The surface this binder covers is the edge of a β-sheet, flanked by loops and a cluster of aromatic side chains, on a DUF1935 domain-containing protein from Trypanosoma.

Target sequence: MGLSSSKLGQHKLLATPEIRGNMETWLFNGLLLRIIDTPTRTLAFFNNSKDYEFHITYLLKAGSGVQPLDKTALKSQSDGVRCEVVVYPLKTQRFIVGNVGSHESKIEALPLSDNYFRSHPNINERAYHRRLMPPSASWF

Starting minibinder, 68 residues: EKILLGLTIKISDNMIEITTITAEPKTFEGIPGLLVVDKTLTPKIEDGKIRMQFDMKHTFIPLEELLQ

Folding the sequences together gives this model.
């Protein structure tokens, strides 16, 4: 959990992200790649898993000059600017553009939703639920 | 470069919450400083489903502020 292993970890990509950046950080022990490209001030994510969807929320300071990308929802609140997106398996999701200083974020790894299976009828939902392993401490 | 400043483990009747605080030198928009990151991992069980919540707070402190 932020120990030296996160600096040493090379994780295998299950697919090629549609974009890369000059500052990439592995989260959840290789299941999610946070991609920052500082020249373009772009923040994106690549879901390097087959079994989880990631729900991502950033809370930025009021007056932050960020803009949402793609499907990112942006909402101004009394305590800042909230940006939210869901990243599905093996997808690259552009999130926001702009300068992101001090901020808070929440990322949840959830089992695939019913909505996902409705849009992917080829996937055997019952077999998925039987094989899905609980999260592990190694995700830290 | 990354330095562990703190580790907190909270155990209650029905959950474990693990928090780390790290710091590393960083330059943001040409300003040298310190990036302090609080990371909290909270495993949760809701409706028989397991999810992992990862909360992070990134705080950039310019070097000039550290020297005051």
């Amino acid at each position: 959990m932020g120990l030296s292993s996160s600096k040493l970890g090379q994780h295998k990509l299950l697919a090629t992200p549609e974009i890369r950046g000059n500052m990439e950080t592995w989260l959840f022990n290789g299941l999610l790649l946070r991609i920052i490209d500082t020249p373009t001030r772009t923040l994106a994510f690549f879901n390097n898993s087959k079994d989880y969807e990631f729900h991502i929320t950033y809370l930025l300071k009021a007056g932050s000059g960020v803009q949402p990308l793609d499907k990112t929802a942006l909402k101004s609140q009394s305590d800042g600017v909230r940006c939210e997106v869901v990243v599905y398996p093996l997808k690259t999701q552009r999130f926001i553009v702009g300068n992101v200083g001090s901020h808070e974020s929440k990322i949840e790894a959830l089992p695939l939703s019913d909505n996902y299976f409705r849009s992917h009828p080829n996937i055997n939902e019952r077999a998925y639920h039987r094989r899905l392993m609980p999260p592990s401490a190694s995700w830290f | 470069e990354k330095i562990l400043l703190g580790l907190t483990i909270k155990i209650s009747d029905n959950m474990i919450e693990i928090t780390t605080i790290t710091a590393e030198p960083k330059t943001f928009e040409g300003i040298p400083g310190l990036l302090v990151v609080d990371k909290t991992l909270t495993p949760k069980i809701e409706d028989g489903k397991i999810r992992m919540q990862f909360d992070m707070k990134h705080t950039f402190i310019p070097l000039e502020e550290l020297l005051q």

The binder's fourth strand pairs with that edge through backbone hydrogen bonds to target His103, Ser105, Ile107 and Ala109. Its second strand reaches the target loop Asn99–Gly101, and its third lies near the target's C-terminus. Nothing here has been measured: all structures and effects on binding are a model's predictions.

Round 1 introduces M56R, and the predicted verdict for binding is a large impairment. Binder Met56, on the pairing strand, bonds to the backbone of target Ser105 and rests against Ile107. The variant cannot be placed reliably, though repulsion from nearby target Arg34 is a plausible cause.

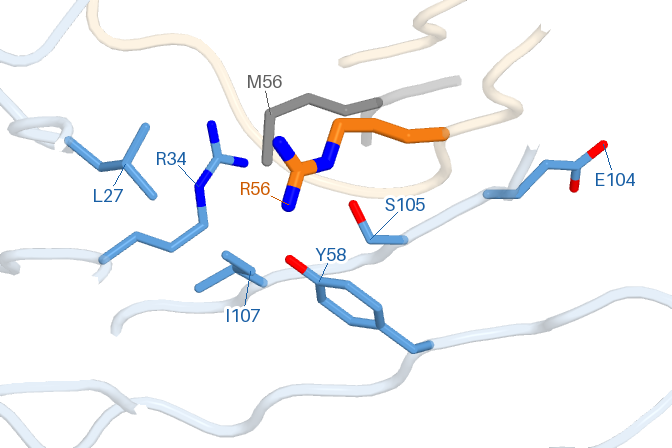
M56R overlaid on the earlier pose, with the old side chain gray, the new one orange, and target residues including Arg34, Ser105 and Ile107 blue. Throughout, dashed lines are the polar contacts of just the one model drawn; a bond that most other predictions lack is treated as absent in the text.

In round 2, the K57H variant is expected to lose affinity. Binder Lys57 lies against target Glu104, and with histidine the binding mode becomes uncertain. A long, positive side chain probably suits this acidic neighbor better than a short, mostly neutral ring.

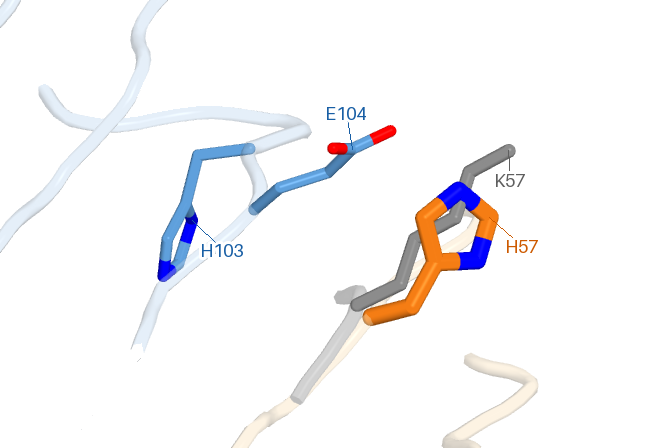
K57H overlaid on the earlier pose, beside target His103 and Glu104.

Taken on its own, M52K in round 3 appears to disfavor binding in the model. Binder Met52 pairs with the backbone of target Ala109 and nestles against Pro135 and Trp139. No trustworthy pose emerges for lysine, whose charge is presumably costly among these nonpolar rings.

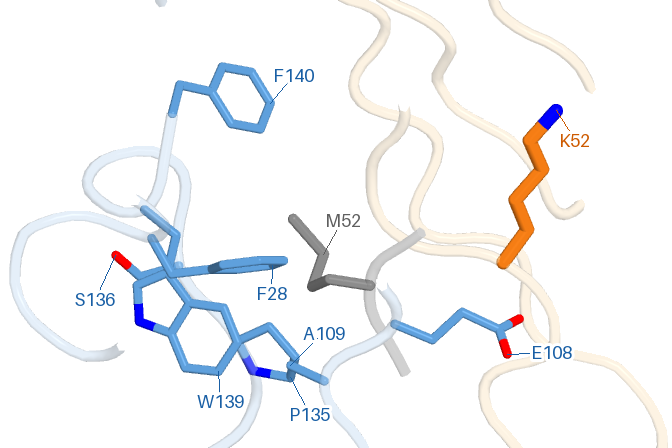
M52K overlaid on the earlier pose, near target Ala109, Pro135 and Trp139.

Round 4's Q53F, compared with the best design so far, is predicted to reduce affinity. Binder Gln53 contacts target Lys106 and Glu108. The variant's placement is unresolved, but a bulky hydrocarbon ring seems a poor partner for this charged pair.

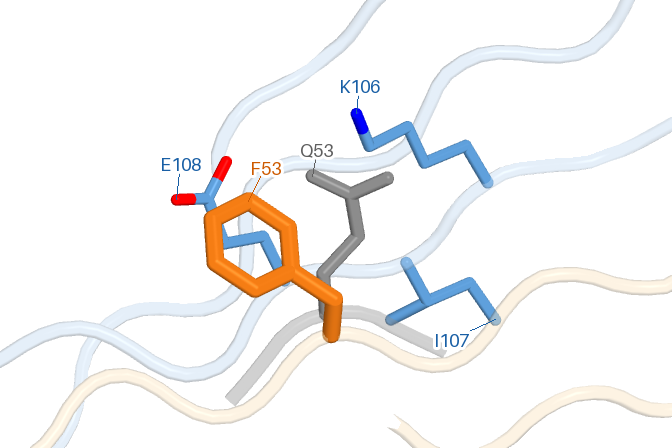
Q53F with target Lys106, Ile107 and Glu108.

F60D, applied in round 5, yields what is computed to be a looser binder. Binder Phe60 hydrogen-bonds to target Ser102 through its backbone, as aspartate also could. With no dependable pose for the variant, the contacts leave the loss unexplained.

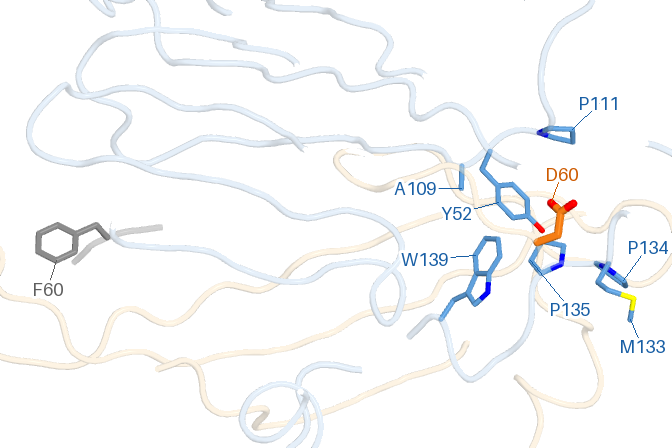
F60D overlaid on the earlier pose, with target residues including Tyr52, Pro111 and Trp139.

With T59F in place in round 6, the target is predicted to be engaged less well. Binder Thr59 only grazes target Ser102, and the variant has no clear binding mode. Threonine favors β-strands, so the cost may lie in the binder's own structure.

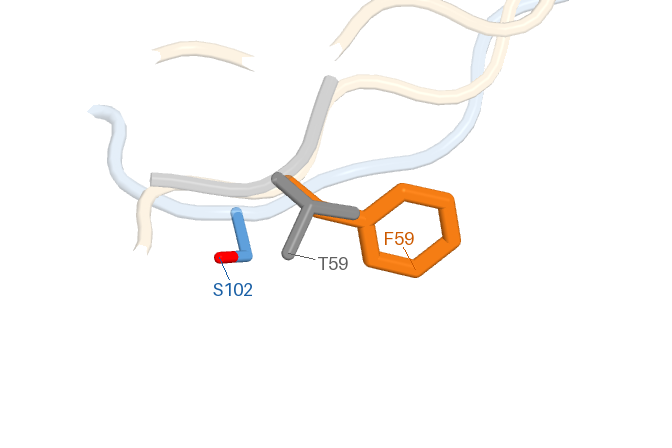
T59F beside target Ser102.

If L41N is introduced, as in round 7, the computed verdict is essentially no change. Binder Leu41, on the third strand, leans on target Phe140, while asparagine finds no lasting partner. The pose shifts: binder Met52 gains contact with target Phe28 and Ala109, and binder Ile50 leaves target Pro135. These changes may offset each other, and the starting design is retained.

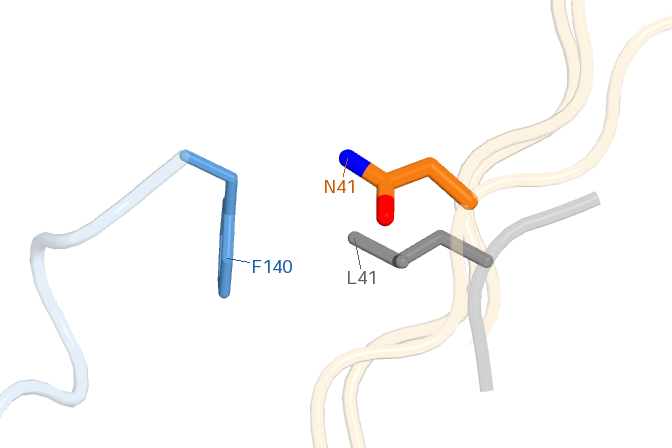
L41N beside target Phe140.

The Q53T variant of round 8 is predicted to gain affinity. Threonine keeps glutamine's contacts with target Lys106 and Glu108 and adds a hydrogen bond to Glu108, while binder Asp55 forms a salt bridge with target Lys106. A compact, polar, strand-favoring residue seems to fit here better than glutamine or phenylalanine. Q53T is carried forward.

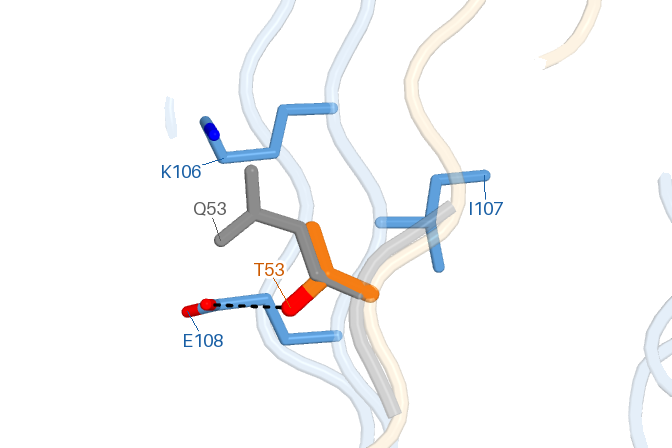
Q53T with target Lys106, Ile107 and Glu108.

By itself, round 9's F28V appears to disfavor modelled binding strongly. Binder Phe28, on the second strand, lies across target Asn99, Val100 and Gly101. Valine makes no persistent contact, probably because it is too short to reach the loop.

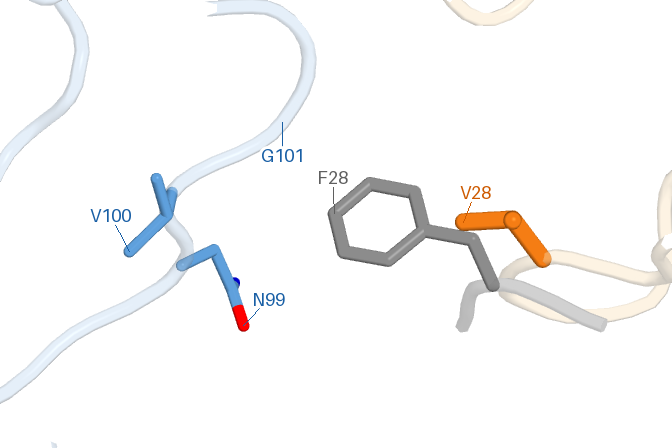
F28V with target Asn99, Val100 and Gly101.

In round 10, M56W is predicted to reduce affinity sharply relative to the best design so far. Tryptophan keeps the backbone bond to target Ser105 and the contact with Ile107, and also reaches Leu27. Binder His58 gains a hydrogen bond to target His103. These additions do not explain the loss, although the large ring may sit poorly beside target Arg34.

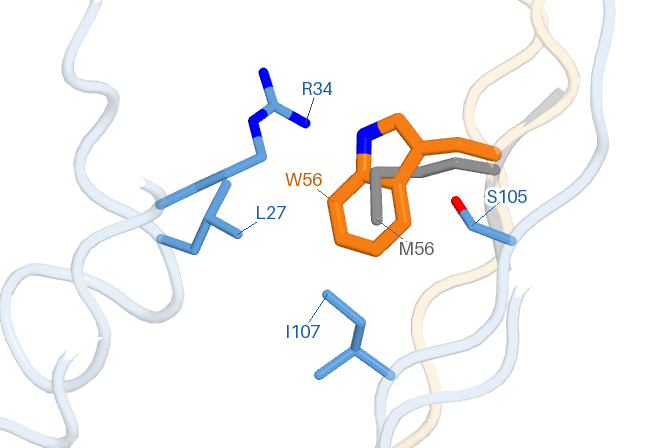
M56W among target Leu27, Arg34, Ser105 and Ile107.

F28R, applied in round 11, is expected to yield a far looser binder. Of the target loop that phenylalanine covers, arginine retains only Gly101. Binder Glu29 trades its packing against target Asn99 for a salt bridge to target Arg41, and binder His58 gains a hydrogen bond to target His103. The new polar links apparently cannot replace a flat ring against the loop.

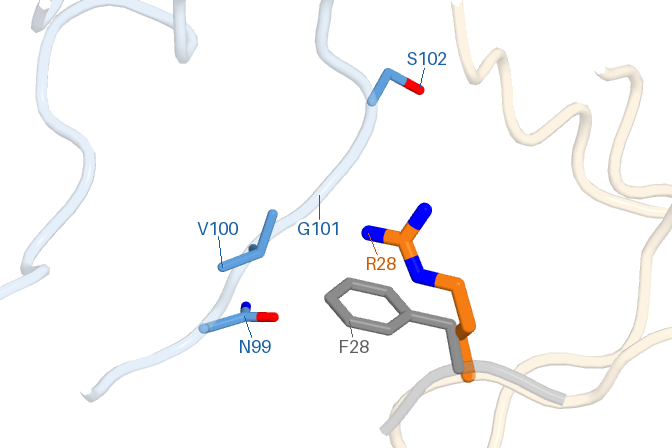
F28R with target Asn99, Val100, Gly101 and Ser102.

With K26T in place in round 12, predicted engagement matches that of the best design so far. Binder Lys26, on the second strand, merely brushes target Met23, and threonine has no stable contact, so there seems little to lose. Binder Phe54 picks up target Trp139 without evident benefit, and the mutation is not kept.

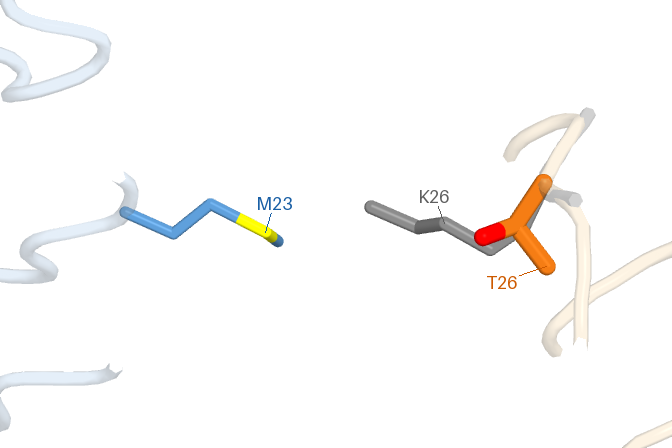
K26T beside target Met23.

Round 13 introduces D55L, and the predicted verdict is no real change. Leucine still lies against target Lys106 but gives up aspartate's salt bridge. Ion pairs on a surface compete with water, which may be why this one is dispensable. The binder keeps Asp55.

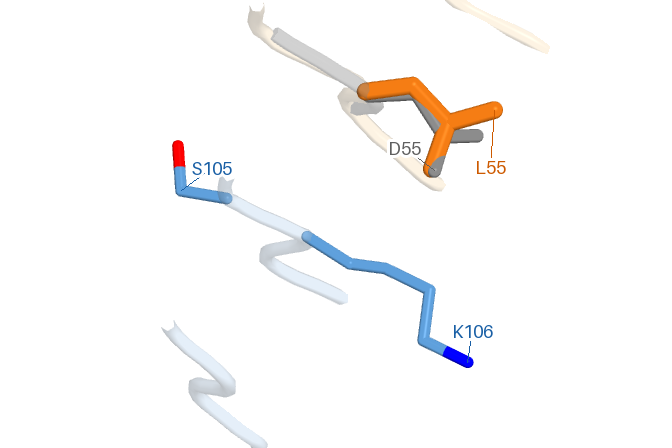
D55L with target Ser105 and Lys106.

The F28L variant of round 14 is computed to lose affinity. Where phenylalanine spans the target loop, leucine only skims Gly101. Target Phe140 exchanges binder Phe54 for binder Pro43, and binder His58 adds a hydrogen bond to target His103. The penalty is milder than with valine or arginine, perhaps because leucine better approximates the ring's nonpolar bulk.

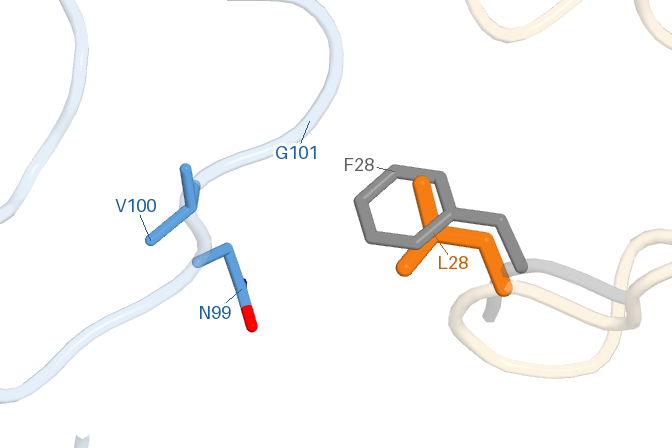
F28L with target Asn99, Val100 and Gly101.

Round 15's M56E, compared with the best design so far, is predicted to enhance affinity. Glutamate keeps the backbone bond to target Ser105 and replaces the Ile107 contact with a salt bridge to target Arg34. The pose shifts, so binder Glu29 and Met52 no longer rest on target Asn99 and Pro135, respectively, and binder Thr53 loses its hydrogen bond to target Glu108. Charge pairing seems to outweigh these losses, which also fits arginine's poor showing here. M56E is carried forward alongside Q53T.

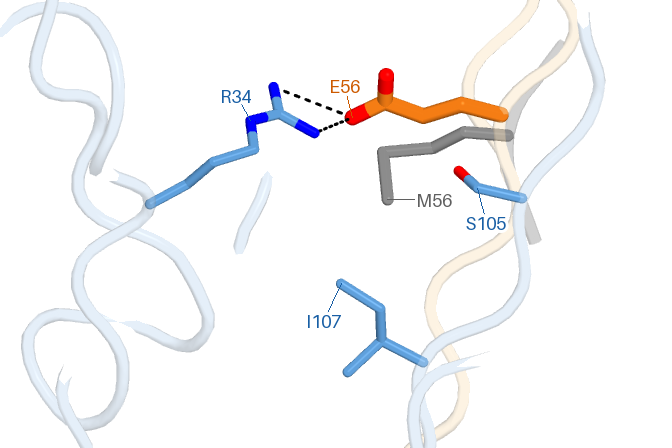
M56E with target Arg34, Ser105 and Ile107.

E56L, applied to this design in round 16, yields a much looser binder in the model. Leucine cannot form glutamate's salt bridge to target Arg34, and the variant has no reliable pose. The missing charge is the likely cause.

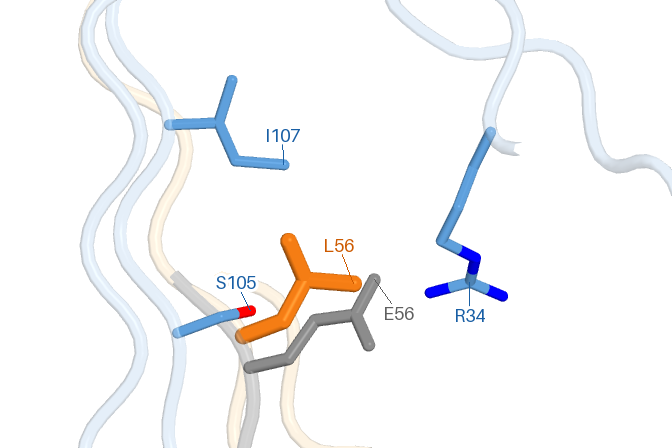
E56L with target Arg34, Ser105 and Ile107.

With P43K in place in round 17, the target is predicted to be engaged better. Binder Pro43, on the third strand, has no steady partner, whereas lysine lies against target Trp139. Binder Ile45 also reaches Trp139, binder Leu41 meets target Phe28, and binder Met52 meets target Tyr52. Lysine's long chain suits an aromatic face, and removing proline may also regularize the strand, but this round cannot separate the two effects. P43K is kept.

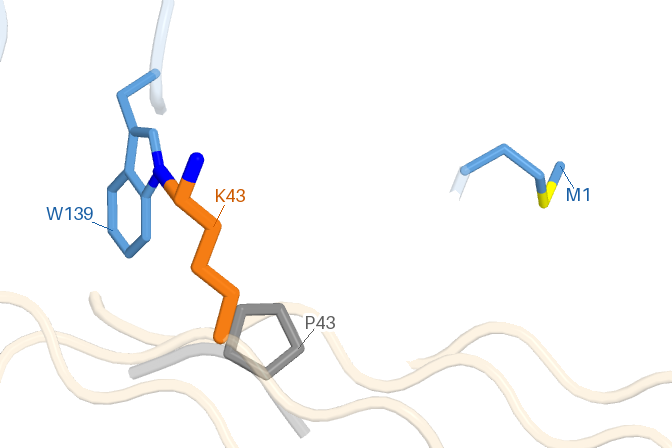
P43K with target Met1 and Trp139.

Taken alone, I45K in round 18 appears neutral for computed binding. Binder Ile45 rests on target Trp139, while lysine makes only glancing contact with that residue and Ser136. The isoleucine contact seems to contribute little, and the design stays as it is.

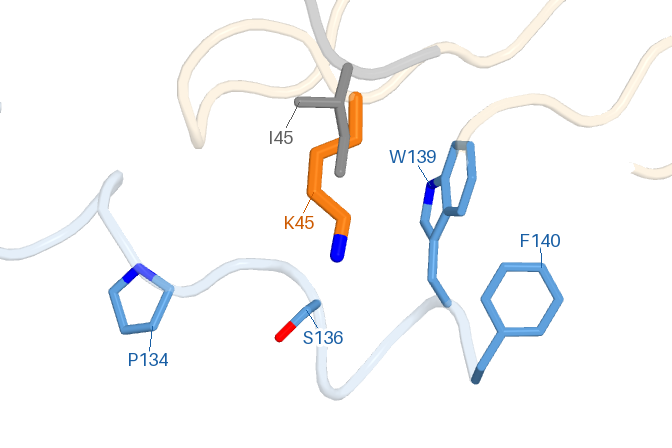
I45K near target Pro134, Ser136, Trp139 and Phe140.

In round 19, E56H is predicted to reduce affinity greatly against the best design so far. Histidine preserves the backbone bond to target Ser105 but loses the salt bridge to Arg34. New contacts from binder Lys49 to target Pro111 and Leu132 do not compensate, again suggesting that the negative charge matters.

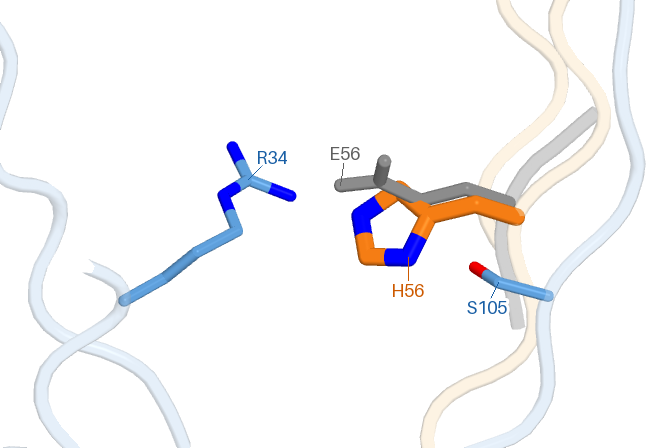
E56H with target Arg34 and Ser105.

The best design overall is P43K+Q53T+M56E. It is predicted to bind far better than the start, and its interface is modelled with confidence.

Final sequence: EKILLGLTIKISDNMIEITTITAEPKTFEGIPGLLVVDKTLTKKIEDGKIRMTFDEKHTFIPLEELLQ

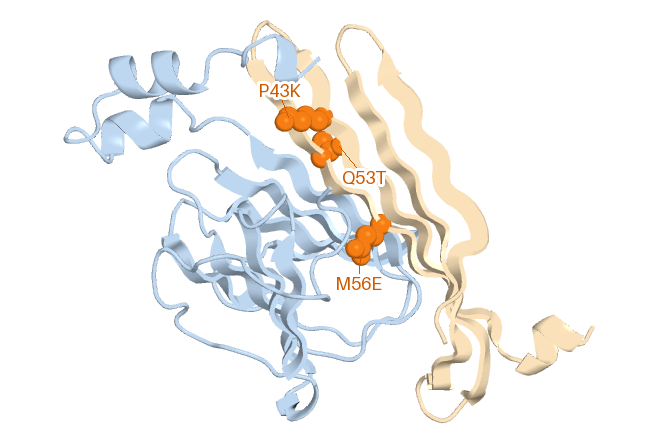
The final complex, with the target pale blue, the binder pale orange, and the side chains of P43K+Q53T+M56E as orange spheres.

The predictions favor a binder that extends the target's sheet through the backbones of binder residues 52, 54, 56 and 58. Along that strand, they prefer glutamate at 56 facing target Arg34, a small polar threonine at 53 beside target Glu108, lysine at 57 beside target Glu104, and nonpolar methionine at 52 among the target's aromatic rings. On the flanks, they favor phenylalanine at binder position 28 across the target's Asn99–Gly101 loop, and lysine over proline at 43 against target Trp139.

Binder positions 26, 41, 45 and 55 each tolerate the one mutation tried. Predicted binding suffers with lysine at 52, phenylalanine at 53 or 59, histidine at 57, or aspartate at 60. Above all, the predictions argue against giving up the aromatic ring at binder position 28 or the negative charge at 56.